The target is the addiction module toxin RelE, the toxic partner in a bacterial toxin-antitoxin pair. Its site comprises a helix, the loop that follows it and a nearby beta strand.

Target sequence: MTPRTQEKLRYAVAILETVQPIPTKFVKKLTNTDFYELRVSVDNEVRVILFAADNENINLASSVVLLNGFVKKSTKDYDKEITKAINILRRLL

The binder is a nanobody (VHH), starting from this sequence: QVQLVESGGGVVQPGRSLRLSCAASGFTFSSYAMGWYRQAPGKQRELVASISSDGSIINYADSVKGRFTISRDNSKNTMYLQMNSLKPEDTAVYYCARRSRRENGVISFDLYWGQGTQVTVSS

The two are predicted to dock like this:
């Protein structure tokens, strides 16, 4: 990851910890999954898969888990990355 | 033991300034997003300002934007609220609050308040 992308990611994560409700430009529900995505748009479309614990509504959850990050090149990327996110979450729980 | 100790409250005339301080102990201050809340008589406690763990993101309630400034000094485990151009509607008990922790890829929301400090703005 470039230094610019890393800085934008740190900014987006700081939004998650500081601002409620979380602005919709930063976080989107991934339809038909248990996950959200954190959206970081710089030179590339960087995404981080999020899991909201204890509540399906991320704005009401007691914690938010940051899972895998990836560069979105196509919608096909989501299938692979959601599978990775499930495996990461199982190892954490 | 987690402690949040507010100071700097008082009685002032409209248009004047106050600076609130919050001394934190008993937890890793630099790991937490912090906030100032206030509660006026007969009203619910409301968020006034919040600041991320490293100070990079700041948010204000619309009613205080441009008049209040939140800051923190992680080396001193202290958070501040500079309150300028005070109005009678700013009269409230002001609470220092610990909001959320970021650790190991997890953001946990673990709200804790101090005892509060009274701010009274009256002519």
């Amino acid at each position: 990851m470039t230094p610019r992308t890393q800085e934008k990611l740190r900014y987006a994560v700081a939004i998650l910890e500081t601002v409620q409700p979380i602005p919709t430009k930063f976080v989107k529900k991934l339809t038909n999954t248990d996950f959200y995505e954190l959206r970081v748009s710089v030179d590339n479309e960087v995404r981080v898969i999020l899991f909201a614990a204890d509540n399906e509504n991320i704005n009401l959850a007691s914690s938010v888990v940051l899972l895998n990050g990836f560069v979105k090149k196509s919608t096909k990327d989501y299938d692979k990355e959601i599978t990775k996110a499930i495996n990461i979450l199982r190892r954490l729980l | 033991q987690v402690q949040l100790v507010e100071s700097g409250g008082g009685v002032v005339q409209p248009g004047r300034s106050l600076r609130l301080s919050c001394a934190a102990s008993g937890f890793t201050f630099s790991s937490y997003a912090m906030g100032w809340y206030r509660q006026a008589p007969g009203k619910q406690r409301e968020l006034v300002a919040s600041i991320s763990s490293d100070g990079s993101i700041i948010n204000y309630a619309d009613s205080v934007k441009g008049r209040f400034t939140i800051s923190r000094d992680n080396s001193k485990n202290t958070m501040y609220l500079q309150m300028n151009s005070l109005k009678p509607e700013d009269t409230a008990v002001y609470y220092c609050a610990r909001r959320s922790r970021r650790e190991n890829g997890v953001i946990s929301f673990d709200l804790y308040w101090g005892q509060g400090t009274q701010v009274t703005v009256s002519s």

All structures and binding outcomes here come from computation, not experiment. Residues are numbered sequentially along each chain, not by an antibody scheme.

## Trial 1: positions 50 and 57

Changing Ser50 to Gly and Ile57 to Asn in CDR2 is expected to reduce affinity greatly. Ser50 hydrogen-bonds to the backbone of target Thr18, while Ile57 rests against target Tyr11, Ala14, Ile15 and Thr18. The variant cannot be placed reliably. Asparagine may suit this largely nonpolar helix face poorly, though either edit could be responsible.

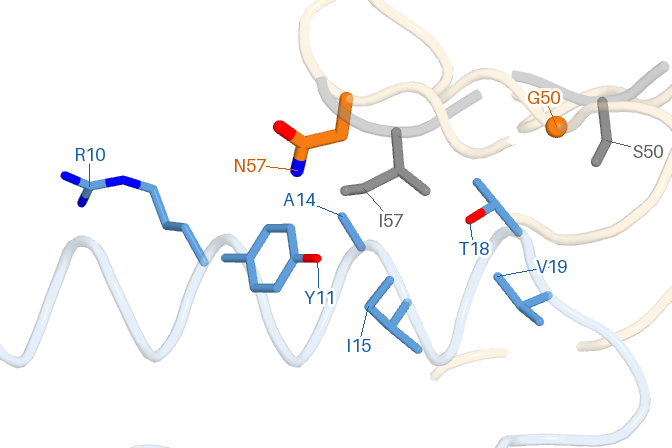
Ile57 to Asn and Ser50 to Gly, with old side chains in gray, new ones in orange and target residues, including Tyr11, Ala14 and Thr18, in blue. Only one of the repeated predictions is pictured each time, with dashes for its possible hydrogen bonds; the description keeps to bonds found in a majority of the models.

## Trial 2: position 33

With Ala33 to Lys in CDR1, the design ranks far worse. Ala33 touches target Glu17, but no dependable structure emerges with lysine. Despite its complementary charge, the long side chain probably lacks room.

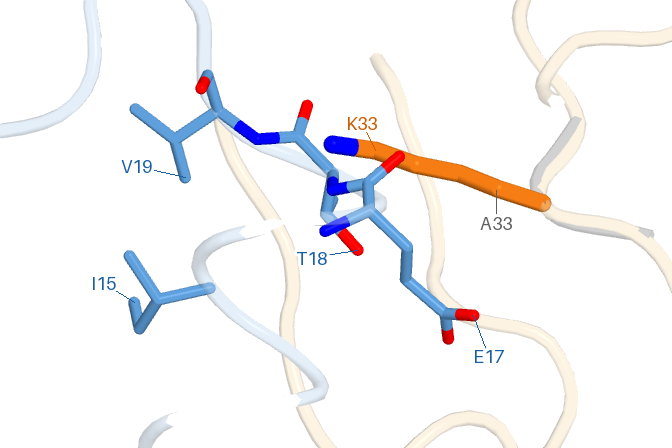
Ala33 to Lys, overlaid on the earlier design's pose, near target Glu17 and Thr18.

## Trial 3: position 50

Ser50 to Ala leaves predicted binding essentially unchanged. The hydrogen bond to the backbone of target Thr18 gives way to a faint contact, suggesting that the hydroxyl is dispensable. The working design keeps serine.

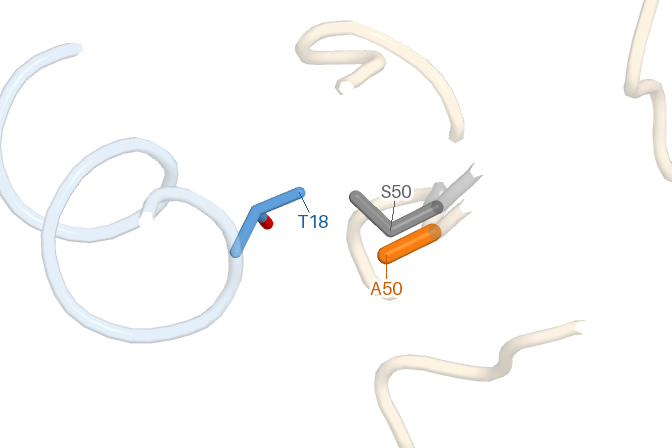
Ser50 to Ala beside target Thr18.

## Trial 4: positions 33 and 52

Ala33 to Tyr with Ser52 to Asn is predicted to bind far worse. Ala33 lies against target Glu17, and Ser52 grazes target Ala14, Glu17 and Thr18. The new contacts are uncertain. Crowding at position 33 would fit the lysine result, but this pair does not isolate it.

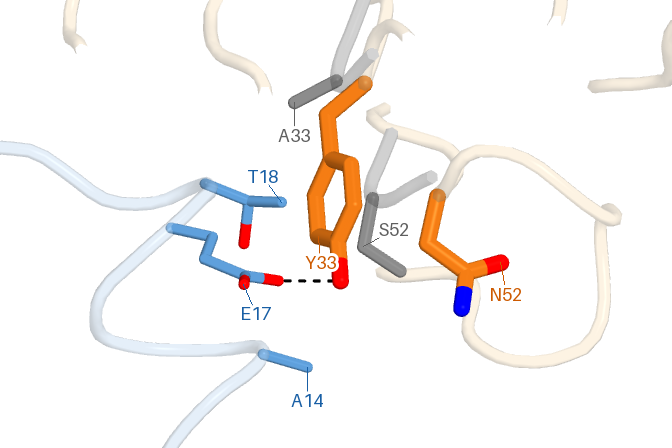
Ala33 to Tyr and Ser52 to Asn near target Ala14, Glu17 and Thr18.

## Trial 5: positions 53 and 105

After Ser53 to Arg in CDR2 and Gly105 to Ile in CDR3, predicted binding is reduced. Ser53 hydrogen-bonds to target Glu17, and Gly105 pairs backbone to backbone with target Leu66. A branched residue might strain that pairing, but without a trustworthy pose the cause stays open.

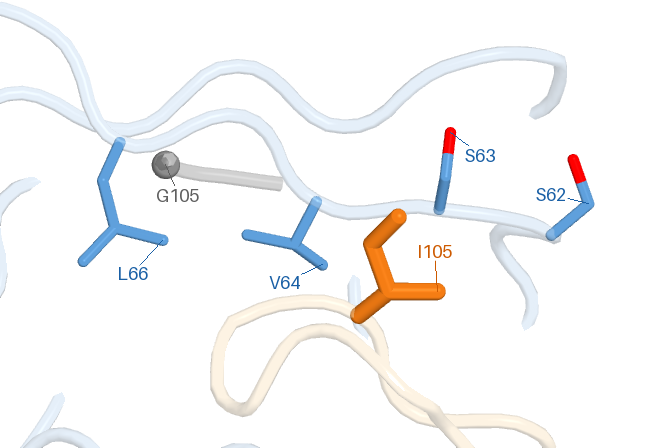
Gly105 to Ile, overlaid on the earlier design's pose, near target Val64 and Leu66.

## Trial 6: positions 57 and 100

Ile57 to Leu with Ser100 to Gly ranks worse. Ile57 meets the target helix, and Ser100 in CDR3 hydrogen-bonds to the backbone of target Glu17. The variant's placement is unclear; leucine's different shape or glycine's flexibility and missing hydroxyl could each matter.

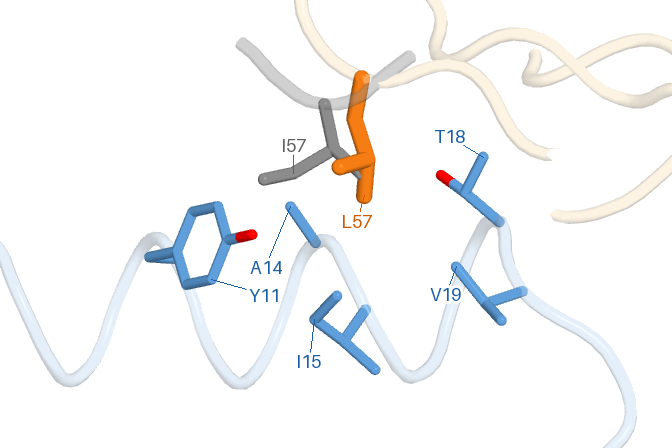
Ile57 to Leu near target Tyr11, Ala14 and Ile15.

## Trial 7: position 102

Arg102 to Phe in CDR3 is expected to enhance affinity greatly, and the variant becomes the working design. Arginine contacts target Val13 and forms a salt bridge with target Glu17. Phenylalanine spans target Val13 and Leu66, and its backbone hydrogen-bonds to that glutamate. Binder Ser52 also gains contact with target Ala14, while binder Ser53 loses its bonds to target Glu17. Covering the nonpolar patch between helix and strand appears to outweigh the lost polar interactions.

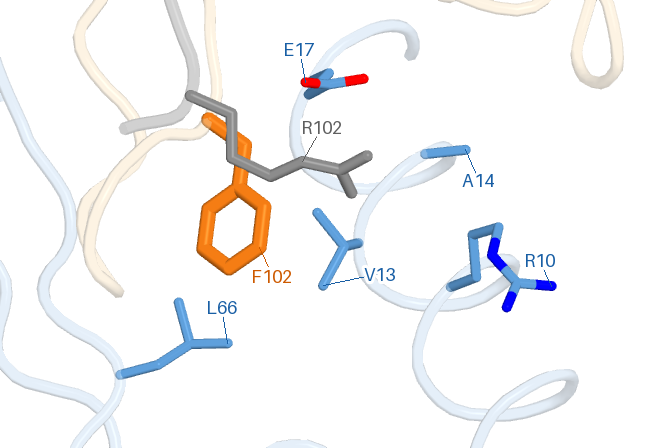
Arg102 to Phe beside target Val13, Glu17 and Leu66.

## Trial 8: positions 52 and 109

With Ser52 to Asn and Phe109 to Tyr, predicted binding is improved, and both edits carry forward. Asn52 keeps the contact with target Ala14. Tyr109 in CDR3 retains the packing and backbone pairing with target Ser62 and adds a hydrogen bond to the backbone of target Leu16. Binder Arg99 gains a bond to the backbone of target Glu17, while binder Ile57 loses contact with target Ile15 and Thr18. Neither edit can be credited alone.

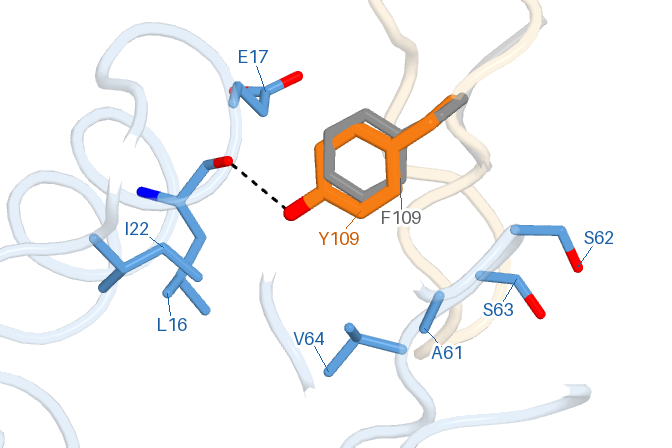
Phe109 to Tyr near target Leu16 and Ser62.

## Trial 9: positions 99 and 105

Arg99 to Gly with Gly105 to Phe makes binding far less likely, by the model. Arg99 bonds to the backbone of target Glu17 and leans on target Thr18, while Gly105 pairs with target Leu66. No reliable pose results, possibly because both helix and strand contacts are disturbed.

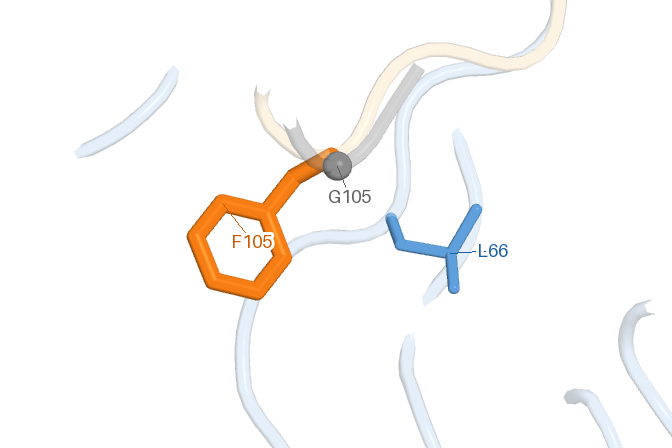
Gly105 to Phe beside target Leu66.

## Trial 10: positions 51 and 106

Ile51 to Ser with Val106 to Leu ranks about the same and is not kept. Either residue at position 51 only brushes target Thr18, and leucine preserves valine's nonpolar contact with target Val65, which may explain the tolerance.

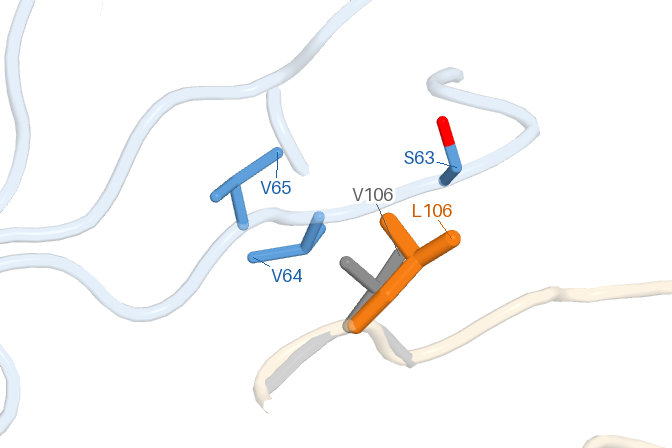
Val106 to Leu beside target Val65.

## Trial 11: positions 100 and 107

Changing Ser100 to Tyr and Ile107 to Gly sharply reduces predicted binding. Ser100 bonds to the backbone of target Glu17. Ile107 nestles among target Val13, Leu16 and Leu66, and pairs its backbone with target Val64. The new geometry is unresolved, so both added bulk and lost hydrophobic packing remain plausible causes.

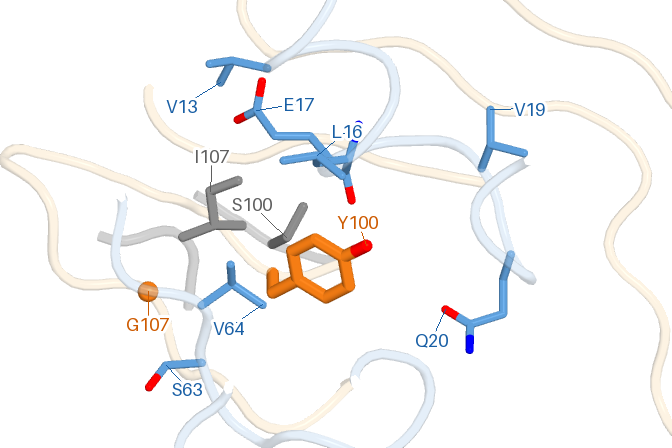
Ile107 to Gly and Ser100 to Tyr, overlaid on the earlier design's pose, near target Leu16, Glu17 and Val64.

## Trial 12: position 109

Tyr109 to Asn is predicted to bind far worse. The contacts with target Ser62 survive, but the side-chain hydrogen bond moves from the backbone of target Leu16 to that of Ala61. Binder Arg99 also loses its bond to target Glu17. A small polar group seems a poor substitute for the ring.

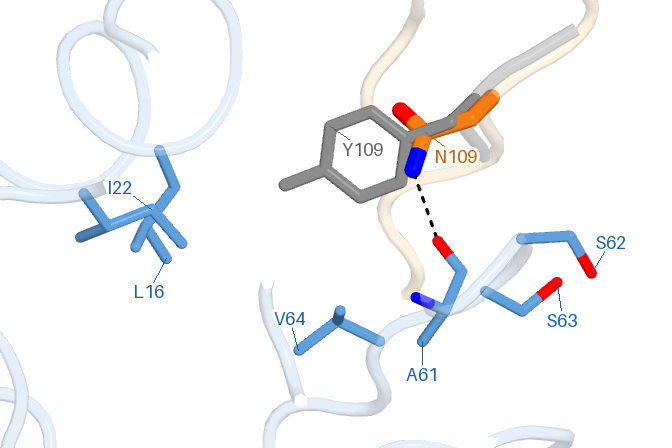
Tyr109 to Asn near target Leu16, Ala61 and Ser62.

## Trial 13: position 101

Arg101 to Tyr has little effect on expected affinity and is not retained. Both side chains merely skim target Glu17, suggesting a peripheral position. Binder Ile57 regains contact with target Thr18, while binder Arg99 loses its bond to target Glu17.

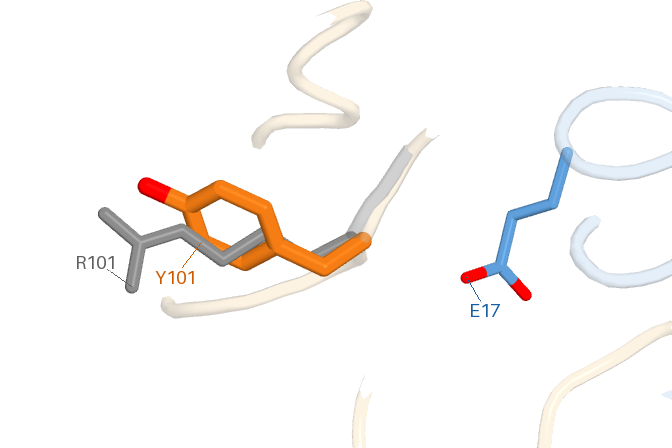
Arg101 to Tyr near target Glu17.

## Trial 14: positions 108 and 109

Ser108 to Val with Tyr109 to Phe ranks worse. Position 108 stays at the fringe of target Ser62 and Ser63. Phe109 still holds target Ser62, but trades the hydrogen bond to target Leu16 for packing against Leu16 and Glu17. That glutamate gains contact with binder Ile107 and loses its bond to the backbone of binder Phe102. The lost bonds may matter, but so may the valine.

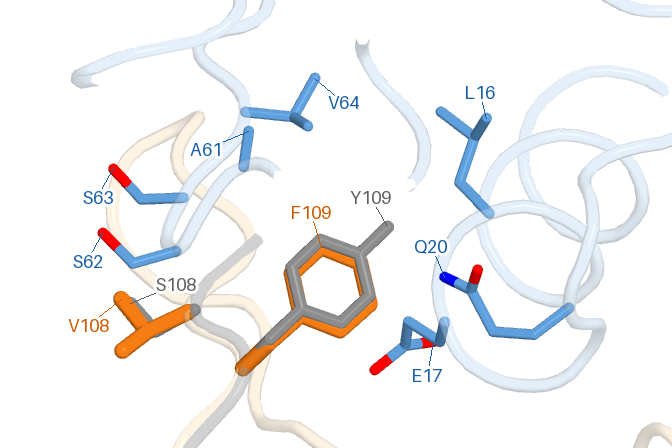
Tyr109 to Phe and Ser108 to Val near target Leu16, Ser62 and Ser63.

## Trial 15: positions 50 and 57

Together, Ser50 to Asn and Ile57 to Met are expected to reduce affinity. Asn50 keeps serine's contacts with target Thr18, and Met57 reaches target Ile15 as well as Tyr11 and Ala14. However, binder Ala33, Arg99 and Phe102 all lose interactions with target Glu17, so the cost may be indirect.

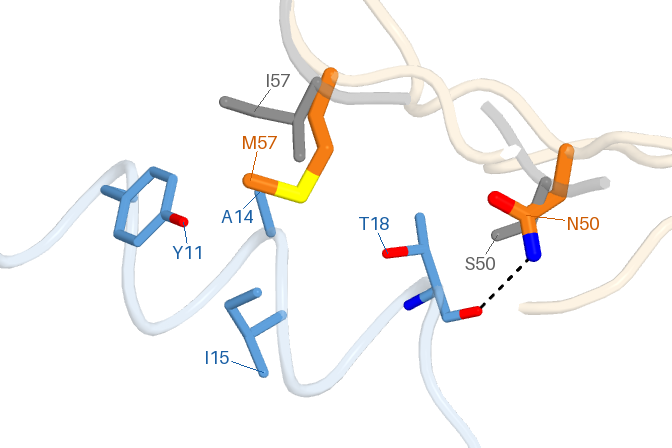
Ile57 to Met and Ser50 to Asn near target Ile15 and Thr18.

## Trial 16: positions 57 and 109

With Ile57 to Phe and Tyr109 to Ser, predicted binding is reduced. Phe57 extends coverage from target Tyr11 and Ala14 to Ile15 and Thr18. Ser109 keeps the contacts with target Ser62 but loses the bond to target Leu16. As with asparagine, the missing ring is a likely cost.

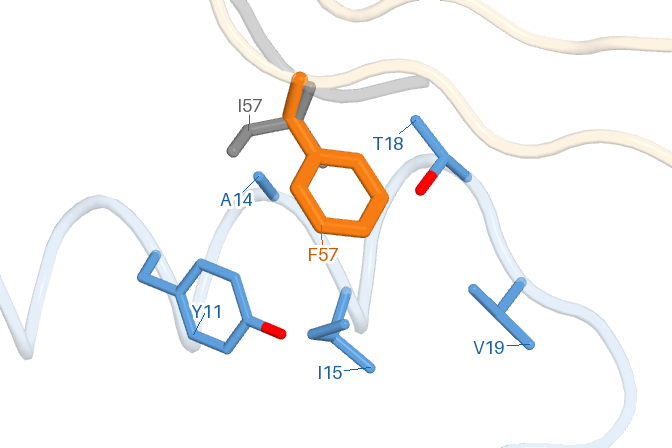
Ile57 to Phe near target Tyr11, Ala14, Ile15 and Thr18.

## Trial 17: positions 57 and 109

Ile57 to Phe with Tyr109 to Phe is predicted to bind better and becomes the working design. Phe57 covers target Tyr11 and Ala14 and adds Ile15, Thr18 and Val19. Phe109 holds target Ser62 without the bond to target Leu16. Binder Ala33 and Phe102 lose interactions with target Glu17, as does binder Asn52 with target Ala14.

Only position 109 differs from the previous trial, so the model prefers phenylalanine to serine there. Broader helix coverage may explain the gain over the earlier working design, though Phe57 is not tested alone.

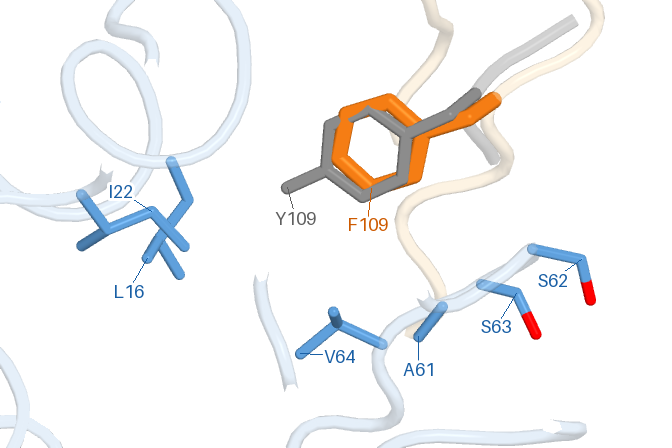
Tyr109 to Phe near target Leu16 and Ser62.

## Trial 18: position 100

Ser100 to Tyr ranks far worse. Serine hydrogen-bonds to the backbone of target Glu17, whereas tyrosine yields no credible placement. The ring is probably too large for so close an approach.

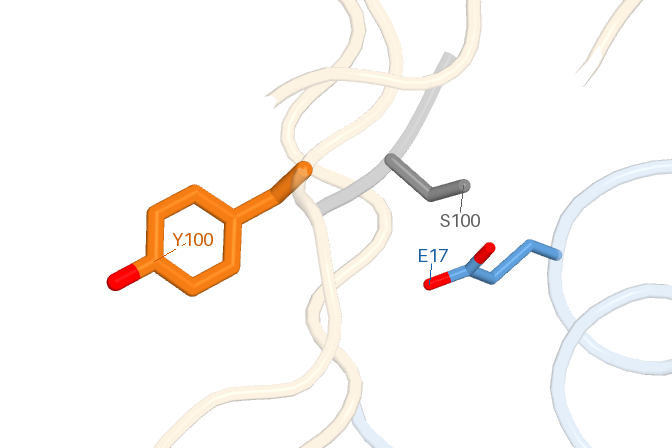
Ser100 to Tyr beside target Glu17.

## Trial 19: positions 102 and 107

Phe102 to Val with Ile107 to Phe is expected to reduce affinity greatly. Phe102 covers target Val13 and Leu66, while Ile107 contacts target Leu16 and Leu66 and pairs with target Val64. The variant's pose is uncertain. Both replacements are nonpolar, which suggests that shape matters in this patch as well as hydrophobicity.

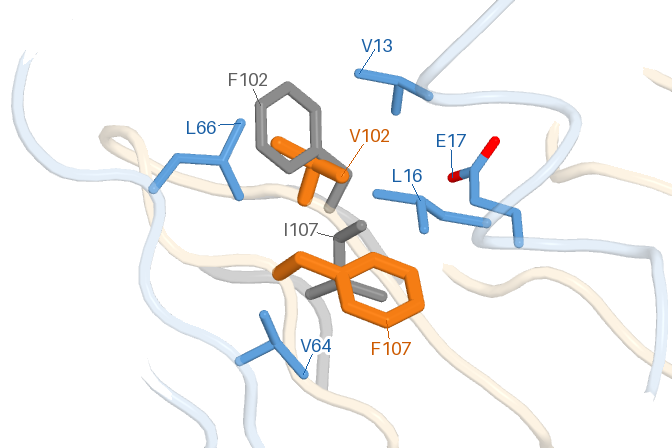
Ile107 to Phe and Phe102 to Val near target Val13, Leu16 and Leu66.

## The best-ranked design

The design from trial 17 ranks best and is predicted to bind far better than the start. It carries Ser52 to Asn, Ile57 to Phe and Arg102 to Phe, with position 109 back at phenylalanine.

Final sequence: QVQLVESGGGVVQPGRSLRLSCAASGFTFSSYAMGWYRQAPGKQRELVASINSDGSFINYADSVKGRFTISRDNSKNTMYLQMNSLKPEDTAVYYCARRSRFENGVISFDLYWGQGTQVTVSS

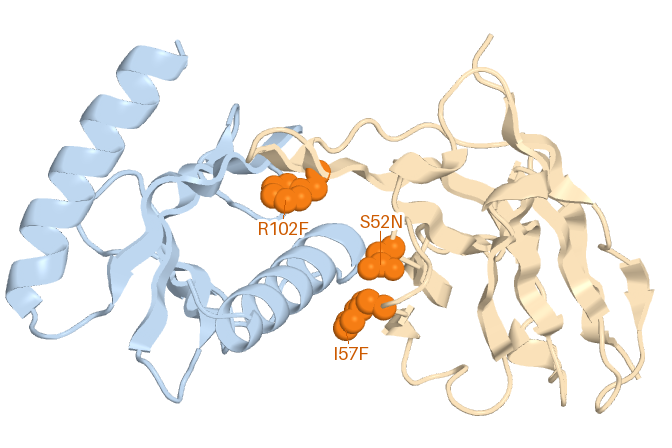
The whole final complex, with the target in pale blue, the binder in pale orange and side chains that differ from the start as orange spheres.

## What the target favors

The predictions favor a CDR3 that pairs its backbone with the target strand through Gly105, Ile107 and Phe109 and covers the adjacent nonpolar patch. Phenylalanine at binder position 102, over target Val13 and Leu66, is the clearest single gain, with Ile107 packed alongside. Binder position 109 favors an aromatic ring over a small polar side chain.

On the target helix, the best-ranked design places a broad nonpolar side chain at binder position 57, while binder Arg99 and Ser100 hydrogen-bond to the backbone of target Glu17. Binder positions 51, 101 and 106 tolerate the edits tried, as position 50 does alanine.

The predictions argue against bulky residues at binder positions 33 and 100. Enlarging Gly105 or replacing Arg99 or Ile107 also looks risky, although that evidence comes only from paired edits.